How does a binder hold a surface where oily and charged groups sit side by side? Nonpolar side chains favor being covered, while charged ones need new partners for any water they lose. This site on a YbaK/aminoacyl-tRNA synthetase-associated domain protein from flowering plants (Mesangiospermae) poses that problem to a nanobody.

The target sequence is: MAVPVDYYDWSLDDRRDFLGAASVHHLCKSIVLVNTQAQSSVVDCSDRNNSKYYVVVVQYTARFNAEAVKNFLYSLNEGKIAKKKFNLRLAPEETSVELTGFEHNGVTCVGMKTDIPVILDEAIQKLSPDFFWLGGGEIDLKLGIRTSEFINFVKPFIVSCSSA

The starting nanobody is: QVQLQESGGGSVQAGGSLRLSCVASGSSFSSYDFDWYRQAPGKQRELVAGINDDGSTYYGDFVKGRFTISRDNAKNTVYLQMDSLKPEDTAVYYCAAYNLARLDDNDFYWGHGTQVTVSS

Computed backbone of the complex, before any changes:
Amino acid sequence: MAVPVDYYDWSLDDRRDFLGAASVHHLCKSIVLVNTQAQSSVVDCSDRNNSKYYVVVVQYTARFNAEAVKNFLYSLNEGKIAKKKFNLRLAPEETSVELTGFEHNGVTCVGMKTDIPVILDEAIQKLSPDFFWLGGGEIDLKLGIRTSEFINFVKPFIVSCSSA
Amino acid sequence: QVQLQESGGGSVQAGGSLRLSCVASGSSFSSYDFDWYRQAPGKQRELVAGINDDGSTYYGDFVKGRFTISRDNAKNTVYLQMDSLKPEDTAVYYCAAYNLARLDDNDFYWGHGTQVTVSS
């Protein structure tokens, strides 16, 4: 769905109304994170349990919990990697474009240039209807997708990594 | 809203030192994460250093112990101490602030950048 160039300056209520989204809670964002404490041997995304980068999908209305993601990754590696080896920060915009192939505000998990492991916040899975909106690959495009189709296509980790 | 004001850039001989400052105005300095980025001509912007709200730090691999990031929450200021500077450190250095927990389109802030030039 095409959106005006000033869409991201609008309130969530105005964005919801324009898209015809069921609620503001159905509006989601994709953010590219870098593990800044990864061992020097971790330079890419080839090991999805200990990747240099992750894409996290969360609701705009949610408070993202990076510590929950850190704890998840620590547990996923069964204690073989010290917890301090996980520190998730926002990847620079230029790095995000290089990895995903998408510009600022256009980031999406679908059709990324690099096979970056994706983390879907569990709260999105609990939405009714089971449908949500995220970036569509360009600043003026939004993608609405059924949550089950997203999971089948993207195959994300599902992590409880937000709060209201 | 947060405004970031950078200072401390300039020209220096190889092997020299500079200290960059980033003063943040606005509320909630202590809740923000801060990063330093740099962009050399013809290159993408790259992470130099960052400091979390809890004070923990991290560095780009090219830093190799030469730079130190710190924050002073009482002065709403983030510092980047740059030692043993090399000509390849020549770039515009940017301060960035965001709250990763509440990151949205309008809660991510950049400074205007400060030029660092290292001559051989």
């Amino acid at each position: 769905m095409a959106v005006p160039v000033d869409y991201y300056d609008w309130s969530l209520d105005d964005r919801r109304d324009f898209l015809g989204a069921a609620s503001v809670h159905h509006l989601c964002k994709s953010i590219v994170l870098v593990n800044t404490q990864a061992q020097s041997s971790v330079v890419d995304c080839s090991d999805r349990n200990n990747s240099k980068y992750y894409v996290v999908v969360v609701q705009y209305t949610a408070r993202f919990n990076a510590e929950a993601v850190k704890n998840f990754l620590y547990s996923l590696n069964e204690g073989k990697i010290a917890k301090k080896k996980f520190n998730l920060r926002l990847a620079p915009e230029e790095t995000s474009v290089e990895l995903t192939g998408f510009e600022h505000n256009g980031v999406t998990c679908v059709g990324m240039k690099t096979d970056i492991p994706v983390i879907l916040d569990e709260a999105i899975q609990k939405l009714s209807p089971d449908f949500f909106w995220l970036g569509g690959g360009e600043i003026d495009l939004k993608l609405g997708i059924r949550t089950s189709e997203f999971i089948n296509f993207v195959k994300p980790f599902i992590v409880s990594c937000s709060s209201a | 809203q947060v405004q970031l004001q950078e200072s401390g850039g300039g020209s220096v001989q190889a092997g020299g030192s500079l200290r960059l400052s980033c003063v943040a105005s606005g509320s909630s300095f202590s809740s923000y994460d801060f990063d330093w980025y740099r962009q050399a001509p013809g290159k993408q912007r790259e992470l130099v250093a960052g400091i979390n709200d809890d004070g923990s730090t991290y560095y780009g691999d090219f830093v190799k112990g030469r730079f130190t990031i710190s924050r002073d929450n009482a002065k709403n200021t983030v510092y980047l101490q740059m030692d043993s500077l090399k000509p390849e450190d020549t770039a515009v250095y940017y301060c960035a602030a965001y709250n990763l927990a509440r990151l949205d389109d309008n809660d991510f802030y950049w400074g205007h950048g400060t030029q660092v030039t290292v001559s051989s």

Numbering runs sequentially along each chain, without an antibody scheme. All structures and effects on binding are computed, and none has been tested experimentally.

At the start, the nanobody's three binding loops (CDRs) converge on target R89, and CDR3 also covers target F64 and L90. Each mutant is built on, and compared with, the current lead.

## Position 108

What happens when F108W enlarges a ring in CDR3? By the model, the mutant is far more likely to bind, and it becomes the current lead. Phenylalanine rests against target L90. Tryptophan keeps that contact and also reaches target P92, so it probably gains by covering more nonpolar surface.

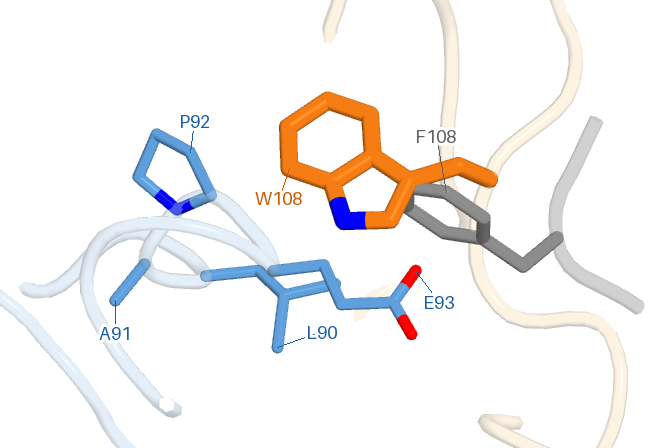
F108W beside target L90, A91, P92 and E93, with the old side chain gray, the new one orange and target residues blue. Each close-up shows one of several predicted models, with close polar atoms joined by dashes; the text follows the consensus of the predictions, so the two can differ.

## Position 51

Does I51R, a new positive charge in CDR2, help? Predicted binding becomes less likely, so I51 stays. Isoleucine only grazes target R89. The arginine's backbone hydrogen-bonds to it, but binder F34 and N52 lose their own bonds to R89, and binder T57 loses one to target Q37. New framework contacts apparently fail to compensate.

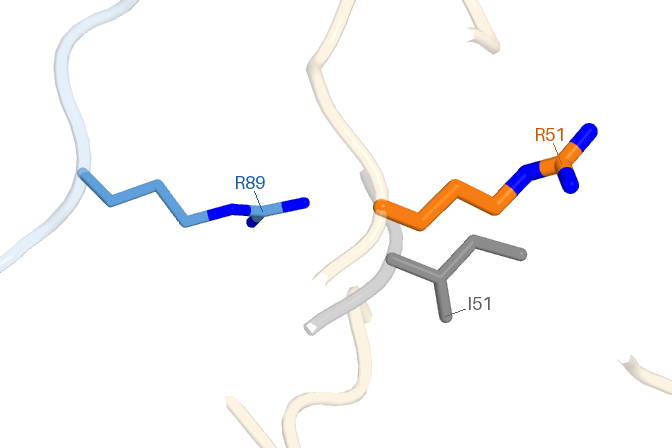
I51R with target R89.

## Positions 58 and 104

How does Y58D/D104G fare? The model finds it more likely to bind, and both changes carry forward. In CDR2, Y58 lies against target T36 and R89, whereas the compact aspartate hydrogen-bonds to three polar target residues: T36, Q37 and N87. In CDR3, glycine preserves the backbone bond to target K29. The new bonds are a plausible explanation, but neither change is tested alone.

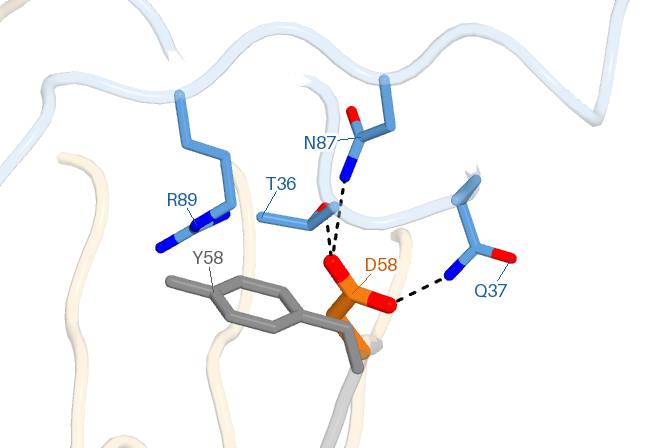
Y58D among target T36, Q37, N87 and R89.

## Positions 34 and 98

What about F34Y/Y98G, spanning CDR1 and CDR3? This pair is much less likely to bind in the model and is dropped. Binder F34's backbone bonds to target R89, while Y98 lies against target R89 and L90 and hydrogen-bonds to both. Neither replacement holds a stable contact. Removing the tyrosine ring probably leaves a gap, though F34Y may share the blame.

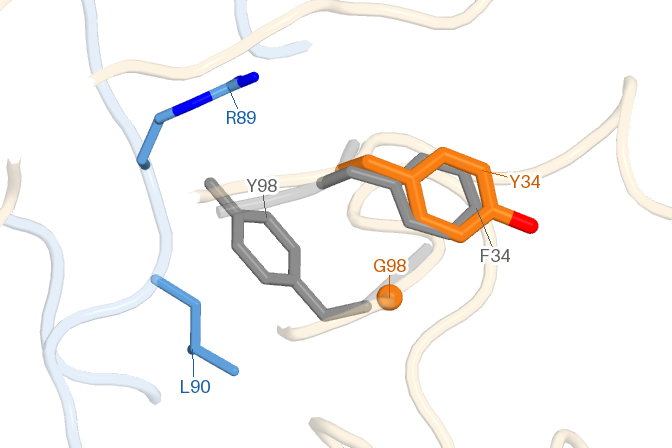
Y98G and F34Y near target R89 and L90.

## Position 50

Is there room for G50I in CDR2? Binding is predicted to be far less likely, so glycine remains. Isoleucine presses against target R89, which glycine hardly reaches. Meanwhile, binder F34 loses its bond to R89, and binder D58 loses those to target T36 and N87. The added bulk seems to push neighboring partners out of alignment.

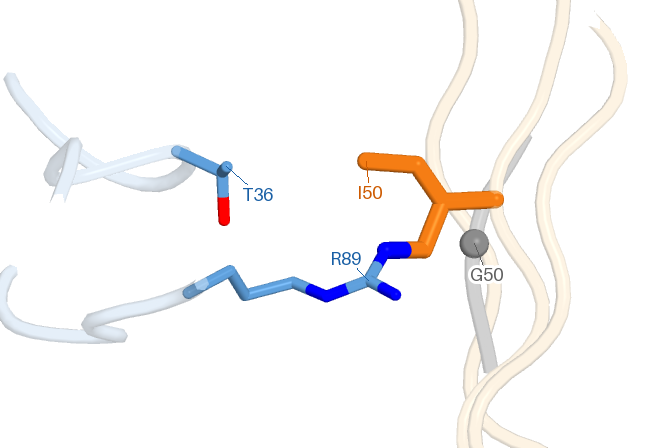
G50I next to target T36 and R89.

## Positions 100 and 103 as aromatics

Can rings replace two CDR3 leucines, as in L100Y/L103F? The mutant is far less likely to bind, by the model, and is set aside. In the current lead, L100 touches target F64 and L90, and L103 touches target I31 and L90. The mutant cannot be placed reliably on the target, so crowding by the larger rings is only a guess.

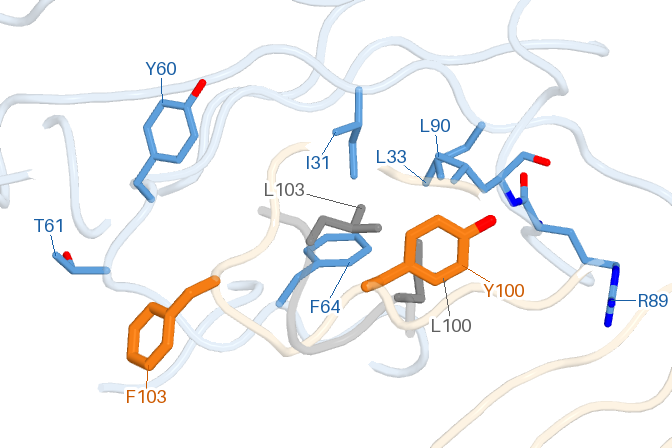
L100Y/L103F laid onto the current lead's pose, with target I31, L33, Y60, T61, F64, R89 and L90.

## Position 58

What does one extra carbon do in D58E? It makes modeled binding less likely, and aspartate stays. Glutamate keeps the hydrogen bonds to target T36 and N87 and adds a salt bridge to target R89, but lets go of target Q37. Fitting this polar cluster appears to matter more than gaining a charge pair.

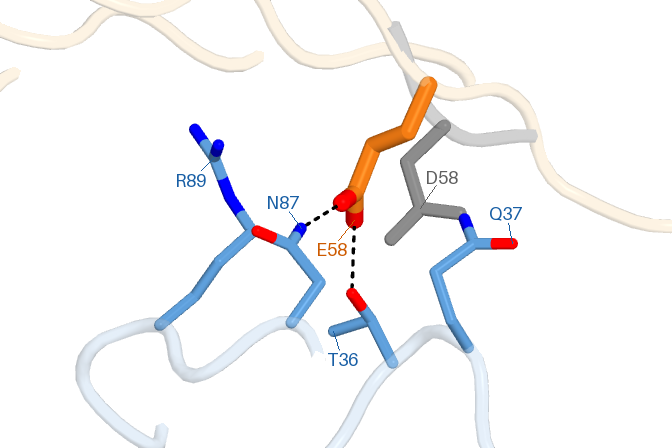
D58E with target T36, Q37, N87 and R89.

## Position 33

Does removing a CDR1 charge with D33T matter? The predicted chance of binding is about the same, and the current lead is kept. D33 forms a salt bridge with target R89 in the starting design but by now only brushes it, as does threonine. Binder F34 loses its backbone bond to R89 without evident cost.

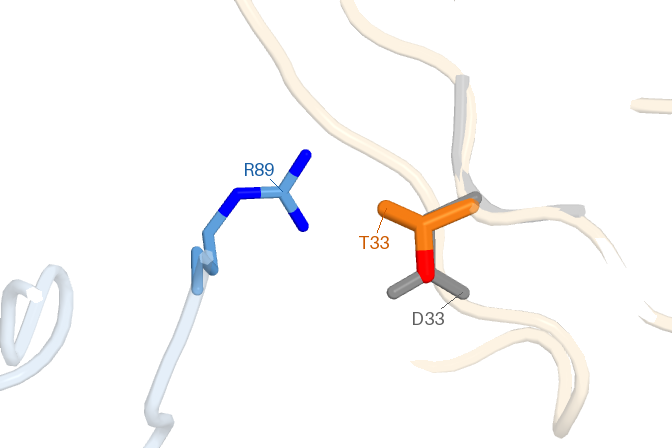
D33T near target R89.

## Position 107

What follows when D107P puts proline into CDR3? The mutant is more likely to bind, according to the model, and takes over as the current lead. It gives up a salt bridge to target K29 while staying against target L90.

Elsewhere, binder D105 gains contact with target Y60, binder N106 bonds to target H104, and the backbone of binder I51 bonds to target R89, although W108 slips off target A91. Proline restricts the backbone, which may hold the loop in a shape that suits the site.

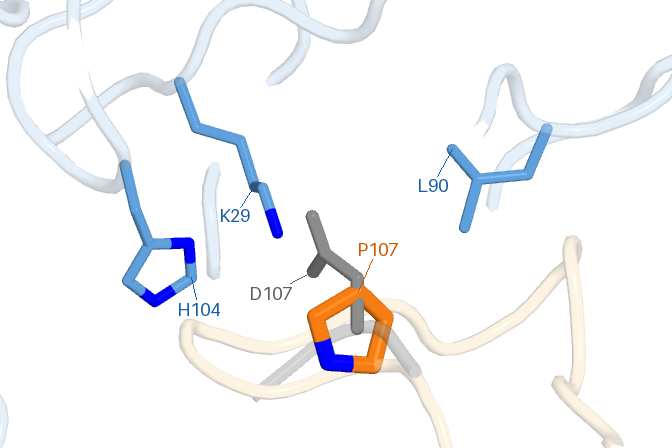
D107P beside target K29, L90 and H104.

## Positions 58 and 105

How does D58W/D105N, which neutralizes two acids, compare? The model rates it less likely to bind, so both aspartates remain. Tryptophan lies against target T36 and R89 but makes none of D58's three hydrogen bonds. The new asparagine bonds to target N105, yet trades the salt bridge with target R15 for a hydrogen bond. Either loss could contribute.

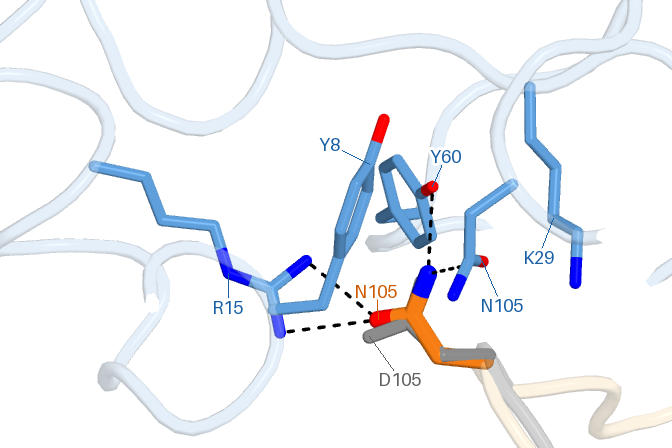
Binder D105N among target Y8, R15, K29, Y60 and N105.

## Positions 100 and 103 as acids

What if L100D/L103D makes both leucines acidic? Computed binding is far less likely, and the leucines stay. In the current lead, L100 meets target F64 and A66, while L103 meets target I31 and L90. No trustworthy arrangement emerges for the mutant, but burying two charges against these nonpolar residues would probably be costly.

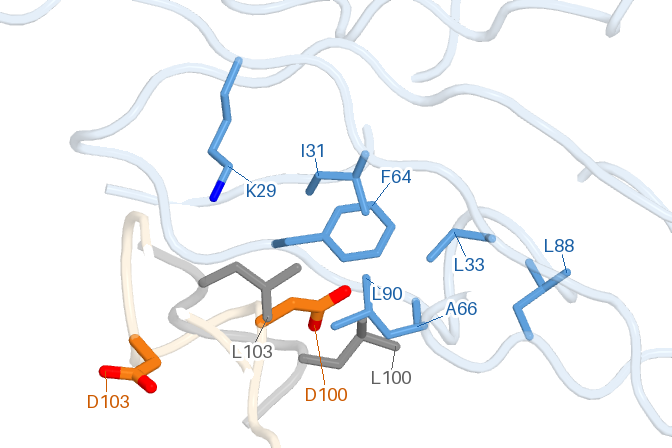
L100D/L103D laid onto the current lead's pose, with target K29, I31, L33, F64, A66, L88 and L90.

## Position 100 as isoleucine

Does moving the side chain's branch point with L100I make a difference? By the model, this mutant is about as likely to bind as the current lead, which keeps its place. Isoleucine still touches target F64, though contact with target A66 and binder I51's bond to target R89 disappear. A similar size and oily character seem sufficient.

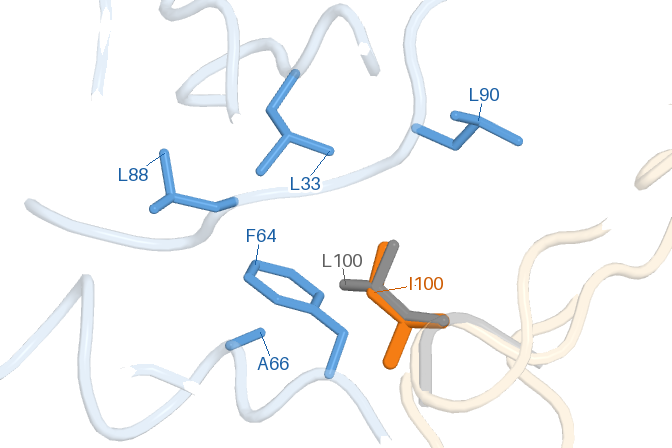
L100I with target L33, F64, A66, L88 and L90.

## Position 98

Can isoleucine stand in for tyrosine in Y98I? The prediction is that binding becomes much less likely, so Y98 is retained. Isoleucine still meets target L90, but cannot bond to its backbone and no longer covers target R89. Binder L100, L103 and D105 each lose a contact too, suggesting that tyrosine helps seat the rest of CDR3.

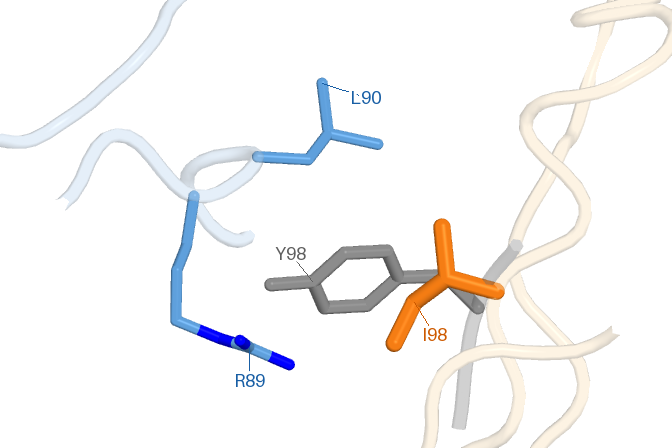
Y98I beside target R89 and L90.

## Position 34

What does an added CDR1 acid, F34E, bring? It leaves the nanobody less likely to bind in the model and is not kept. The hydrogen bond to target R89 comes from the backbone and survives. Binder I51 loses its bond to R89 and binder D105 loses packing with target Y60, but other contacts appear, so the cause is unclear.

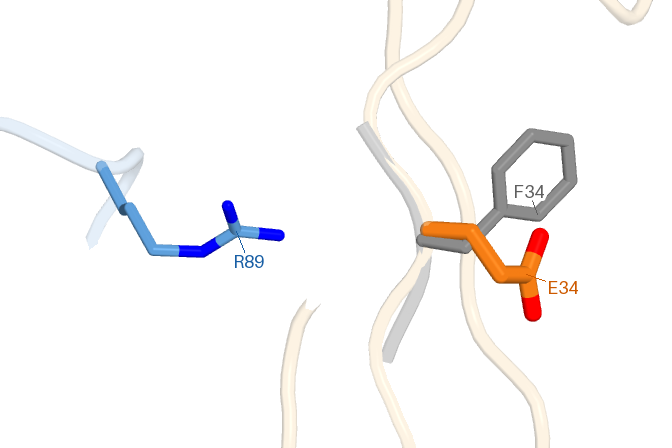
F34E with target R89.

## Position 100 as glutamine

How does the site receive L100Q, which is polar but uncharged? The model makes this mutant far less likely to bind, and leucine remains. Glutamine leaves target F64 and A66, bonding instead to the backbone of target L88 and lying against R89 and L90. Since isoleucine is tolerated, the likely lesson is that this position needs a nonpolar group.

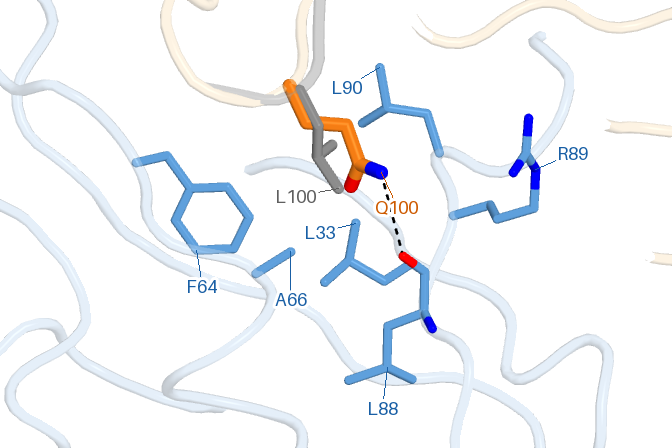
L100Q among target L33, F64, A66, L88, R89 and L90.

## Position 52

Does a longer amide, N52Q, suit CDR2? Binding is less likely, by the model, so asparagine stays. N52 bonds to both target N87 and R89, whereas glutamine holds only N87. Binder F34 and I51 also lose their bonds to R89, and binder D58 its bond to target Q37. Despite two new salt bridges elsewhere, the extra length seems to unsettle the network.

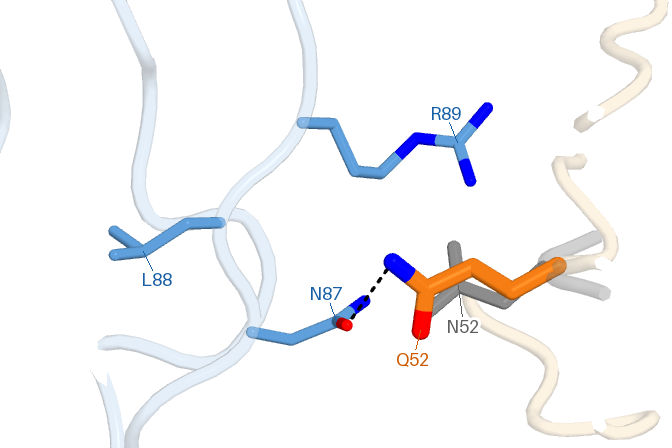
N52Q near target N87, L88 and R89.

## What this target wants

The best design carries Y58D/D104G/D107P/F108W. Its interface is confidently modeled, and it is predicted to be far more likely to bind than the starting nanobody.

Its sequence is: QVQLQESGGGSVQAGGSLRLSCVASGSSFSSYDFDWYRQAPGKQRELVAGINDDGSTDYGDFVKGRFTISRDNAKNTVYLQMDSLKPEDTAVYYCAAYNLARLGDNPWYWGHGTQVTVSS

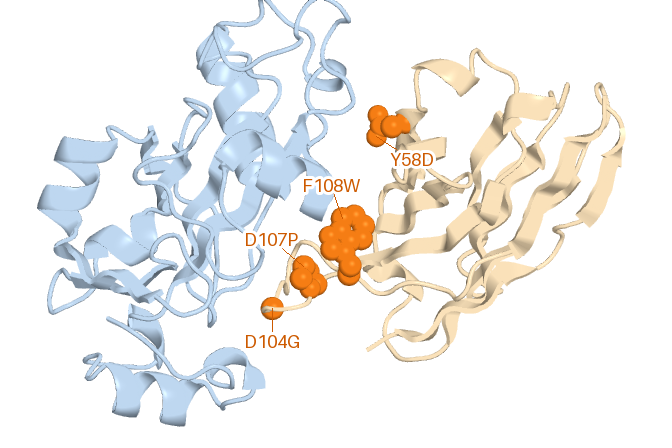
The final complex, with the target pale blue, the binder pale orange and side chains that differ from the start as orange spheres.

Over the target's nonpolar patch, the predictions favor binder W108 against target L90, and Y98 covering target R89 while bonding to L90's backbone. They favor leucine or isoleucine at binder position 100, facing target F64, and proline at 107. Binder L103 covers target I31 and L90, though it is never changed alone.

On the polar side, they favor short binder side chains: D58 for target T36, Q37 and N87, and N52 for target N87 and R89, with glycine at 50 leaving room. The binder also keeps D35 and D105 paired with target R89 and R15, respectively.

The predictions disfavor bulk at binder position 50, longer side chains at 52 or 58, polarity at 100, loss of Y98, arginine at 51 and glutamate at 34. An extra salt bridge is no guarantee here, and a close fit to the existing partners appears to count for more.